Side chains at the interface of a minibinder and a helix-turn-helix regulator

The binder covers a largely helical, largely hydrophobic surface near the C-terminal end of its target, a helix-turn-helix transcriptional regulator from Weissella confusa. All structures and outcomes here are predictions, with no affinity measurements behind them.

Target sequence: MGTQNLAERINEIRTEKNIAIDEIEAAGVSRSQYYRFIRGEASLTAVELWQIEMLFSISFSELMEGVAEKPYQLNIGELAQLPDADLIRERERVMAAYDEQRFPLGMQVMHVINIILARRQGIDYSDDVKALYDDFRKLKSFSLFEMRVTSLIGIDLTPKRFLTLYQKFIESV

Starting binder: SIEEKAIEVAEELGLTPEDGRKALRRQKEAAARGERFFGILPFDDIEFFFFAGWYLVQEARRRQ

Here is the predicted structure of the unmutated complex.
């Protein structure tokens, strides 16, 4: 898990690579904007972040590796292969990492993990499936996350609910 | 069983139980040949069932 905010991570990489502020400015991020960003007084635009990635010769995945609060890069297939202890640990991690009032992702991943664990133990998980269905049926289209979760839970849905989500899956490819 | 689930979906689409069994068999054979569905190569029963749905939906549309 990352231990820094985004600004700290960016400035650490800059200093480790000996990149001068003049180079940041030449890449299209003003000196004043960069310093305000580092001090927590401003945000970078998406274009500015992309310019920094190019200047630093890093990928977005590499940048976010050290950041504590980040979009979850979901690998549902990998979750399904973890032993129970690792799944329990990951469930604790996602619930701590994502404020449920701001982000639905933590609760959704928790439900996925609950389903995997319950399937292994022969325990009822219908509430977890229903929660994911209720969230996903509201969407007009799916991103990769919903597509992978839907592939995992489809067998637990009634035929009508399966086809409801399946149509969204098909339309999103 | 995933066969029972495939049959239930087939019947919801107005198809027959044999259509459900055939869709699942066809999907498993396609996966065995390395055929990807939406960029994914299915490898377990849950995924075999899920992607059998593609064949079922196409068959239901063809019969309309």
């Amino acid at each position: 898990m990352g231990t820094q905010n985004l600004a700290e991570r960016i400035n650490e990489i800059r200093t480790e690579k000996n990149i001068a502020i003049d180079e940041i400015e030449a890449a299209g991020v003003s000196r004043s904007q960069y310093y305000r960003f580092i001090r927590g007084e401003a945000s970078l635009t998406a274009v500015e972040l992309w310019q920094i990635e190019m200047l630093f010769s890093i990928s977005f995945s590499e940048l976010m590796e050290g950041v504590a609060e980040k979009p979850y890069q979901l690998n549902i297939g990998e979750l399904a292969q973890l032993p129970d202890a690792d799944l329990i640990r990951e469930r604790e991690r996602v619930m701590a990492a994502y404020d449920e009032q701001r982000f639905p992702l933590g609760m959704q991943v928790m439900h996925v993990i609950n389903i995997i664990l319950a399937r292994r133990q022969g325990i009822d998980y219908s509430d977890d499936v229903k929660a994911l269905y209720d969230d996903f049926r509201k969407l007009k289209s799916f991103s990769l996350f919903e597509m992978r979760v839907t592939s995992l839970i489809g067998i637990d849905l009634t035929p009508k609910r399966f086809l409801t989500l399946y149509q969204k899956f098909i339309e999103s490819v | 069983s995933i066969e029972e689930k495939a049959i239930e979906v087939a019947e919801e689409l107005g198809l027959t139980p044999e259509d459900g069994r055939k869709a699942l068999r066809r999907q498993k054979e396609a996966a065995a040949r390395g055929e990807r569905f939406f960029g994914i190569l299915p490898f377990d029963d849950i995924e075999f069932f899920f992607f059998a749905g593609w064949y079922l939906v196409q068959e239901a549309r063809r019969r309309q």

The binder has 64 residues, and every residue named with a higher number belongs to the target. Binder helix 1 lies against I155, P159 and L163, a loop reaches R148, F169 and V173, and helix 3 covers F162, Y166 and I170. Each design is built on and compared with the best so far, called the reference, which is initially the starting binder.

Design 1 combines F38L in the loop with E47M in helix 3, and predicted affinity falls sharply. In the reference, F38 rests on F169 and V173, while E47 forms a salt bridge with R148. Methionine cannot replace that charge, and the variant has no reliable docking position.

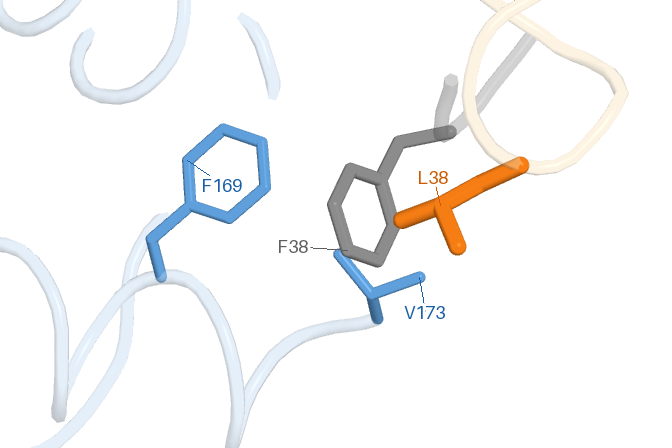
F38L beside target F169 and V173, with the old side chain gray, the new one orange and target residues blue. The close-ups each come from a single predicted structure, whose polar contacts are dashed; the text follows the consensus of the predictions, so the two can differ.

Design 2, with F49T and W54E in helix 3, is far inferior by the score. F49 normally covers G154, I155 and F162, and W54 leans on I170. Exchanging these rings for polar groups probably strips away hydrophobic packing, though no dependable complex emerges to show it.

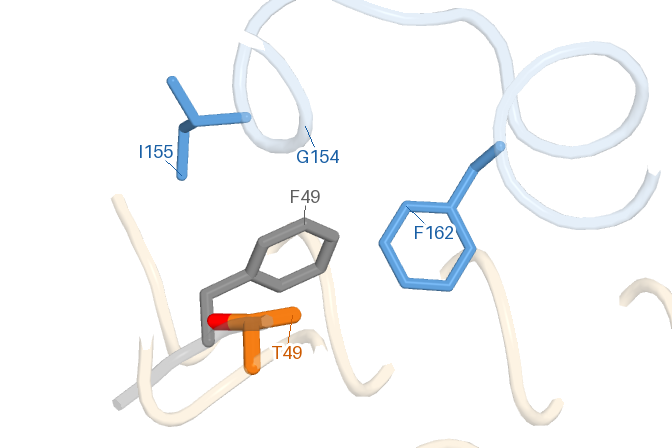
F49T with target G154, I155 and F162.

Design 3 pairs I40S with F49L and is predicted to destabilize the complex greatly. Loop residue I40 ordinarily lies along R148. Both new side chains are smaller, and the binder's placement becomes uncertain.

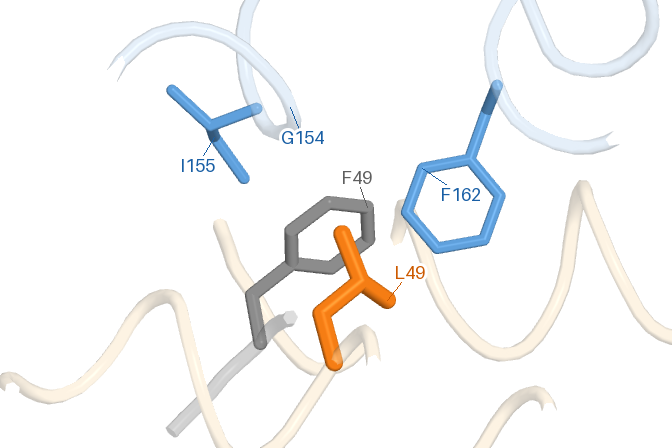
F49L near target G154, I155 and F162.

In design 4, I46D and F51W in helix 3 make predicted affinity rise. I46 packs against L152 and I155, whereas aspartate forms a salt bridge with R119. F51 only grazes Y166 and F169, but the larger tryptophan settles against M147 and F169. Elsewhere, F43 gains contact with G77, F50 with M147, and W54 with F169. Charge pairing and fuller packing may both contribute. This design becomes the reference.

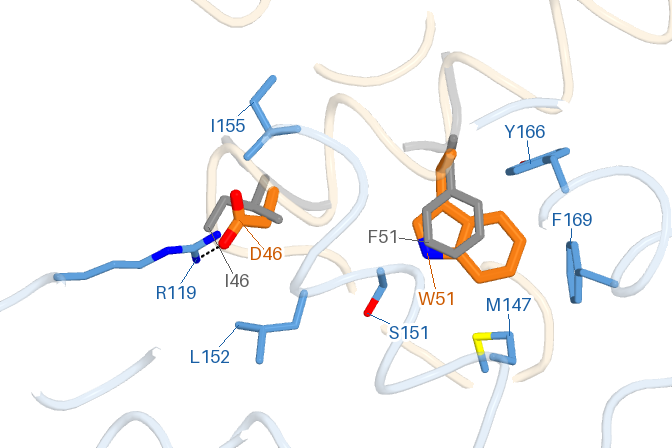
I46D and F51W among target residues including R119, M147, L152, I155 and F169.

Design 5 introduces F38K and F50K and is much inferior by the score. F50, in helix 3, sits among M147, T150, S151, F162, Y166 and F169; lysine keeps only the backbone hydrogen bond to Y166. K38 holds V173 but loses F169, which F37 picks up as the binder shifts. Charged groups seem poorly suited to this mostly nonpolar region.

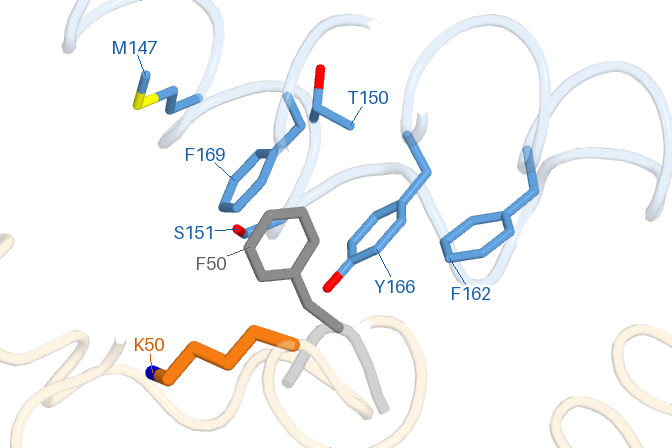
F50K amid target M147, T150, S151, F162, Y166 and F169.

With L13K and F49L, design 6 shows a steep fall in predicted affinity. Lysine puts a charge where helix 1 meets L163, and leucine removes the ring beside F162. No trustworthy arrangement results, so their effects cannot be separated.

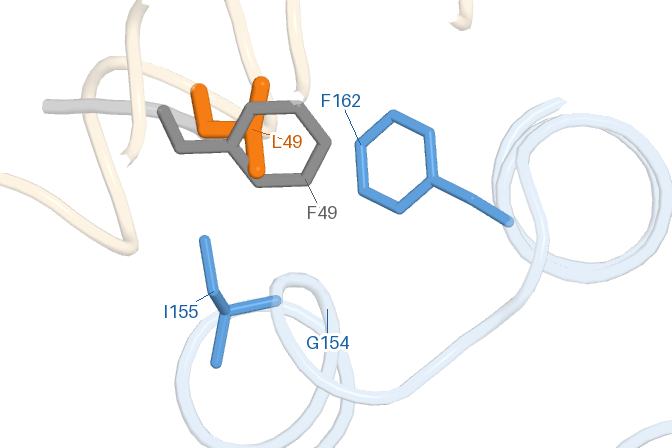
F49L alongside target G154, I155 and F162.

Design 7 carries I40T and V57S, which together are predicted to destabilize the complex severely. I40 lies on M147 and R148, but threonine finds no lasting contact. In helix 3, serine only brushes Y166 and I170, where valine packs. Both smaller, more polar side chains appear to leave target surface uncovered.

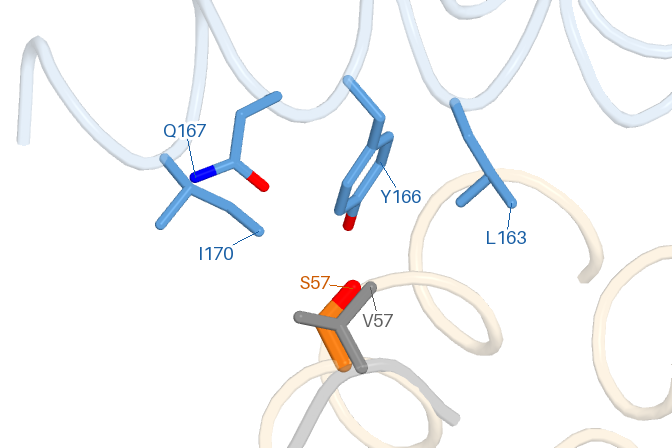
V57S with target L163, Y166, Q167 and I170.

Design 8, G53W with W54M, is inferior by the score by a wide margin. G53 in helix 3 sits just at Y166 and may have no room for tryptophan, while methionine removes the ring lying on F169 and I170. These remain inferences, since the modelled placement is unreliable.

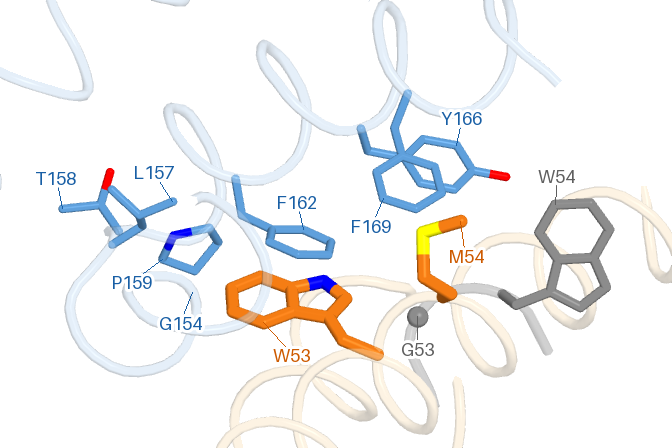
W54M and G53W near target residues including F162, Y166 and F169.

Predicted affinity falls heavily in design 9, which makes E8Q and F50L. Position 8 in helix 1 hardly reaches P159 either way. L50 retains F169 and the backbone bond to Y166 but gives up the ring's other packing, and W51 and W54 lose F169. Hydrophobicity alone seems insufficient at position 50.

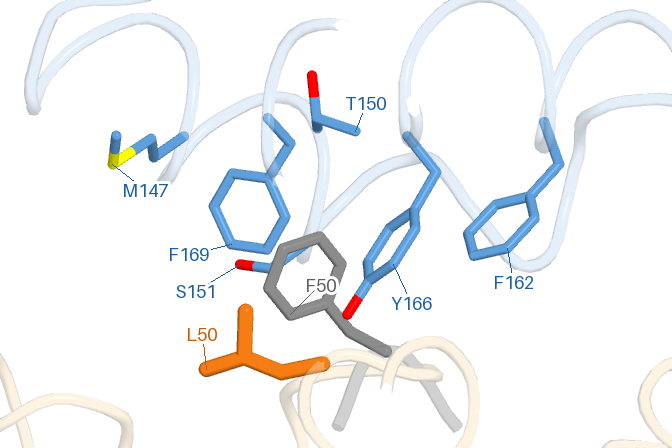
F50L amid target M147, T150, S151, F162, Y166 and F169.

Design 10 has W54V and R61L, both in helix 3, and is far inferior by the score. R61 only skims Q167 and I170 in the reference, whereas W54 packs on F169 and I170. Valine's short reach is a plausible cause, but there is no credible complex to inspect.

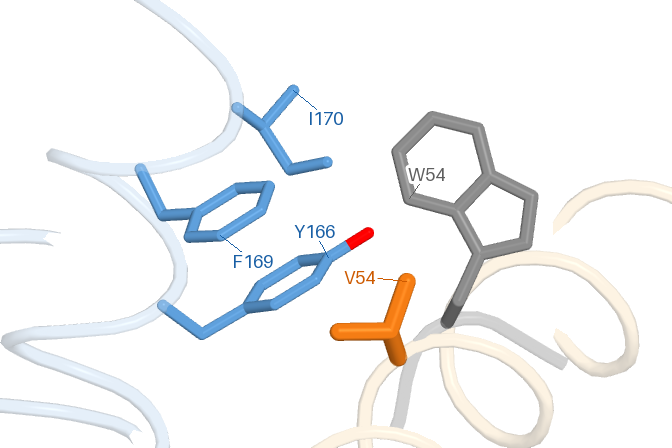
W54V beside target Y166, F169 and I170.

In design 11, E8L and F50Y are predicted to destabilize the complex strongly. Position 8 stays marginal. Tyrosine makes a new hydrogen bond to the R148 backbone but stops packing on T150, F162, Y166 and F169, and the bridge from D46 to R119 disappears. Satisfying the added hydroxyl may draw the ring out of its seat.

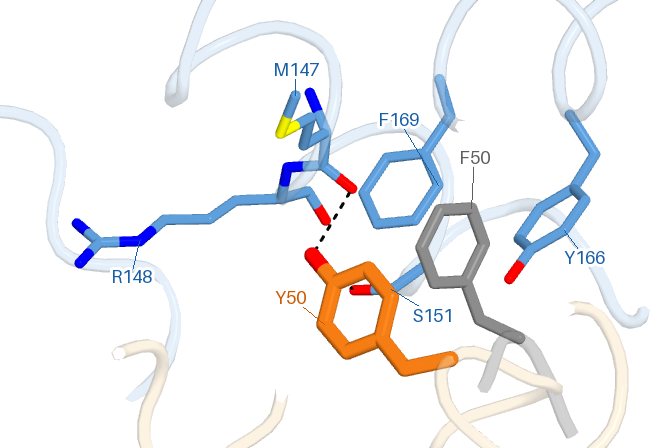
F50Y with target M147, R148, S151, Y166 and F169, the old binder overlaid on the new pose.

Design 12 brings E12R and F50T, and predicted affinity falls a long way. E12 in helix 1 lies against P159, K160 and L163, so arginine could repel K160. Threonine is much smaller than the ring it replaces. The binder finds no convincing position.

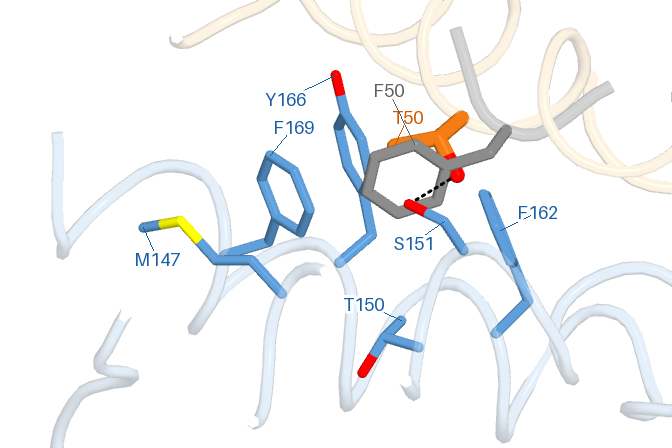
F50T among target M147, T150, S151, F162, Y166 and F169.

Design 13, with F38W and E47Y, is markedly inferior by the score. Tryptophan keeps F169 and V173 and adds M147, while position 47 goes from grazing R148 to having no persistent contact. These modest changes do not explain so large a loss.

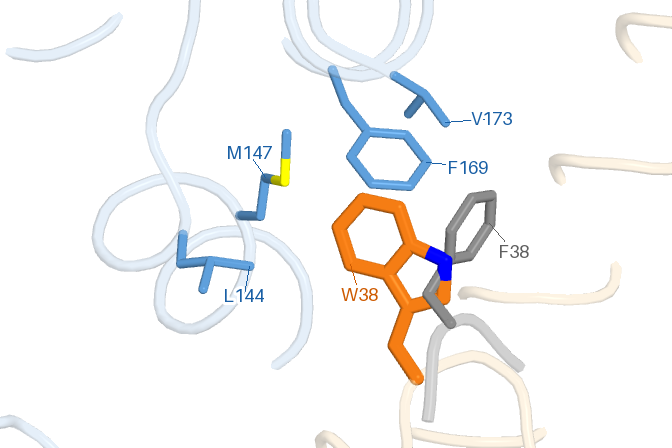
F38W near target L144, M147, F169 and V173.

Design 14, with Q27V in helix 2 and Q58E in helix 3, is superior by the score. Neither position has steady contact with the target before or after, and V57 loses its packing on Y166. The contacts offer no explanation; an effect on the binder's own fold is possible. Both replacements pass into the new reference.

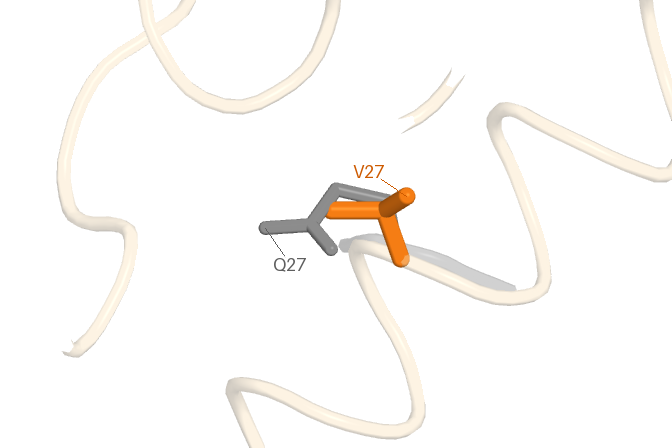
Q27V, with no target residue close enough to be drawn.

Design 15 makes K5D and E12D in helix 1, and predicted affinity falls drastically. K5 lies on I155 and hydrogen-bonds to the L157 backbone, while E12 reaches P159, K160 and L163. Aspartate is probably too short for either role, although the complex is too uncertain to confirm this.

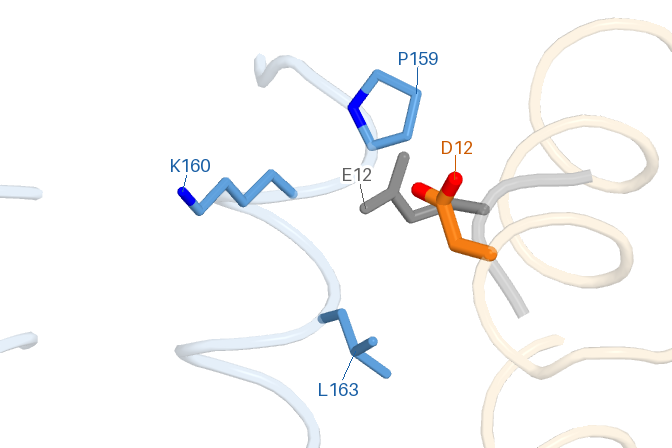
E12D beside target P159, K160 and L163.

Design 16, I40D with V57Y, is inferior by the score. D40 trades packing on M147 and R148 for a salt bridge with R148 and a hydrogen bond to N75. Y57 keeps I170 and adds a hydrogen bond to Q167. However, F38 loses V173 and F50 loses M147, so the polar gains apparently fail to repay the lost packing.

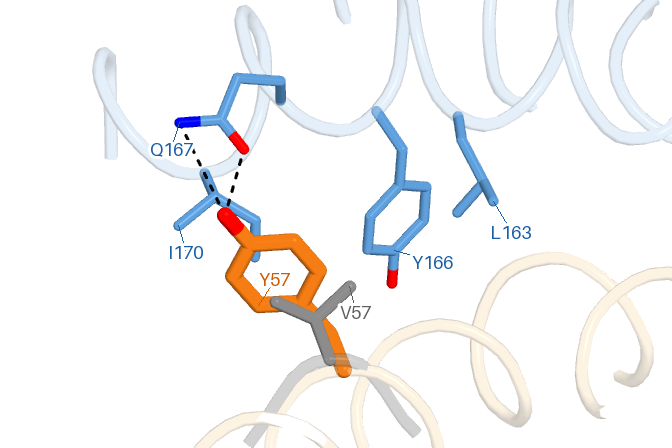
V57Y with target L163, Y166, Q167 and I170.

E47Q and F50H, in design 17, are predicted to destabilize the complex greatly. Glutamine turns a glancing contact with S151 into a hydrogen bond. Histidine retains S151, Y166 and F169 but loses M147, T150 and F162, suggesting that a smaller, polar ring fills this site poorly.

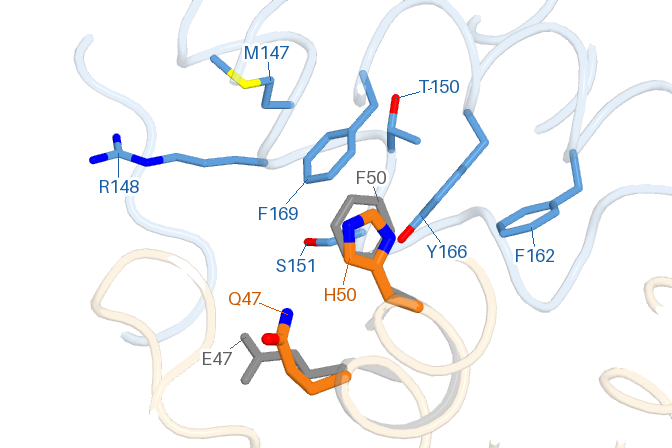
F50H and E47Q among target residues including M147, R148, S151, F162 and Y166.

Design 18 combines F49V and W51M and is much inferior by the score. V49 keeps F162 but no longer reaches G154 or I155, and M51 lets go of F169. F50 also loses M147 and its backbone bond to Y166, which suggests that neighboring rings help position it.

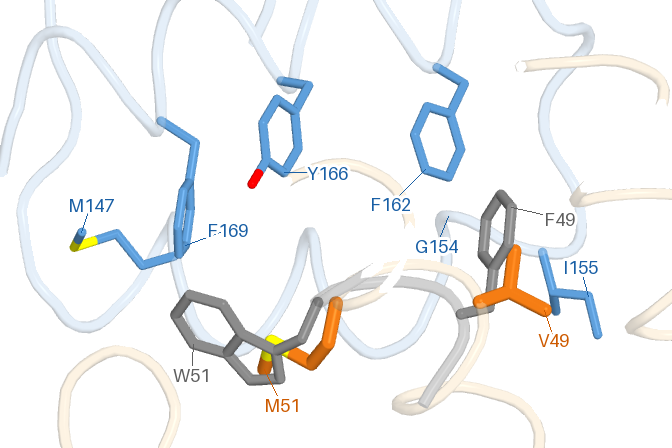
F49V and W51M near target M147, G154, I155, F162, Y166 and F169.

In design 19, D46I and F49W cause a large fall in predicted affinity. Restoring isoleucine removes the salt bridge with R119 and leaves only faint contacts. W49 meets the same partners as phenylalanine, yet I2 loses I155 and V9 loses P159. The extra bulk may displace helix 1, though the lost bridge could matter as much.

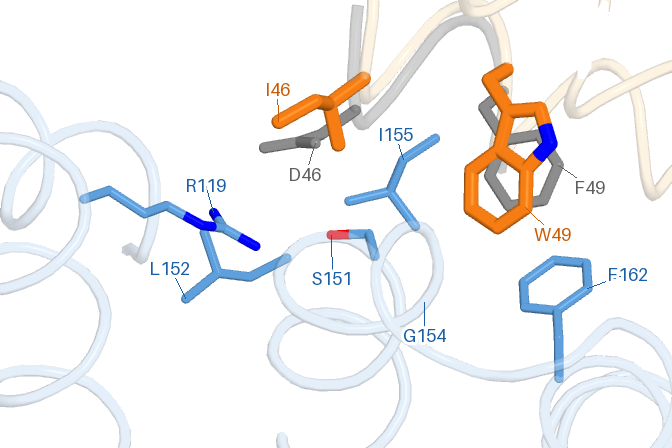
F49W and D46I with target R119, S151, L152, G154, I155 and F162.

The best overall is design 14, carrying Q27V, I46D, F51W and Q58E. It is far superior to the starting binder by the score, and its interface is modelled with confidence.

Final binder: SIEEKAIEVAEELGLTPEDGRKALRRVKEAAARGERFFGILPFDDDEFFFWAGWYLVEEARRRQ

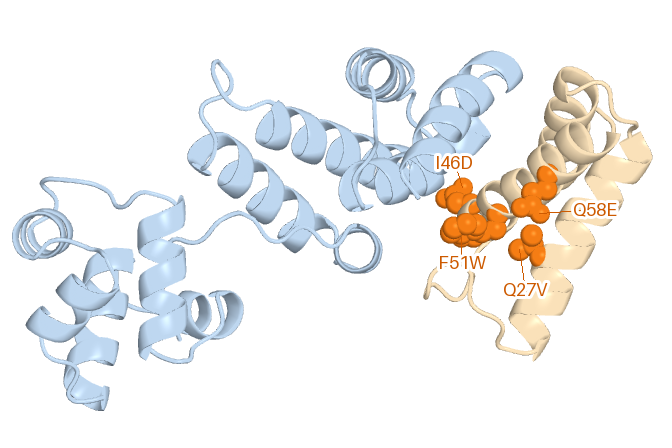
The whole final complex, with the target pale blue, the binder pale orange and side chains that differ from the start as orange spheres.

Because replacements always come in pairs, conclusions about single positions are provisional. The predictions favor an aromatic core on binder helix 3: F49 against G154, I155 and F162, F50 among M147, F162, Y166 and F169, and tryptophans at 51 and 54 on F169. Around it, they favor aspartate at 46 facing R119, nonpolar F38, I40 and V57, and the long side chains of K5 and E12 on helix 1.

They weigh against shrinking the core rings, adding polarity at position 50, adding bulk at 49 or 53, and trading hydrophobic packing for new polar bonds.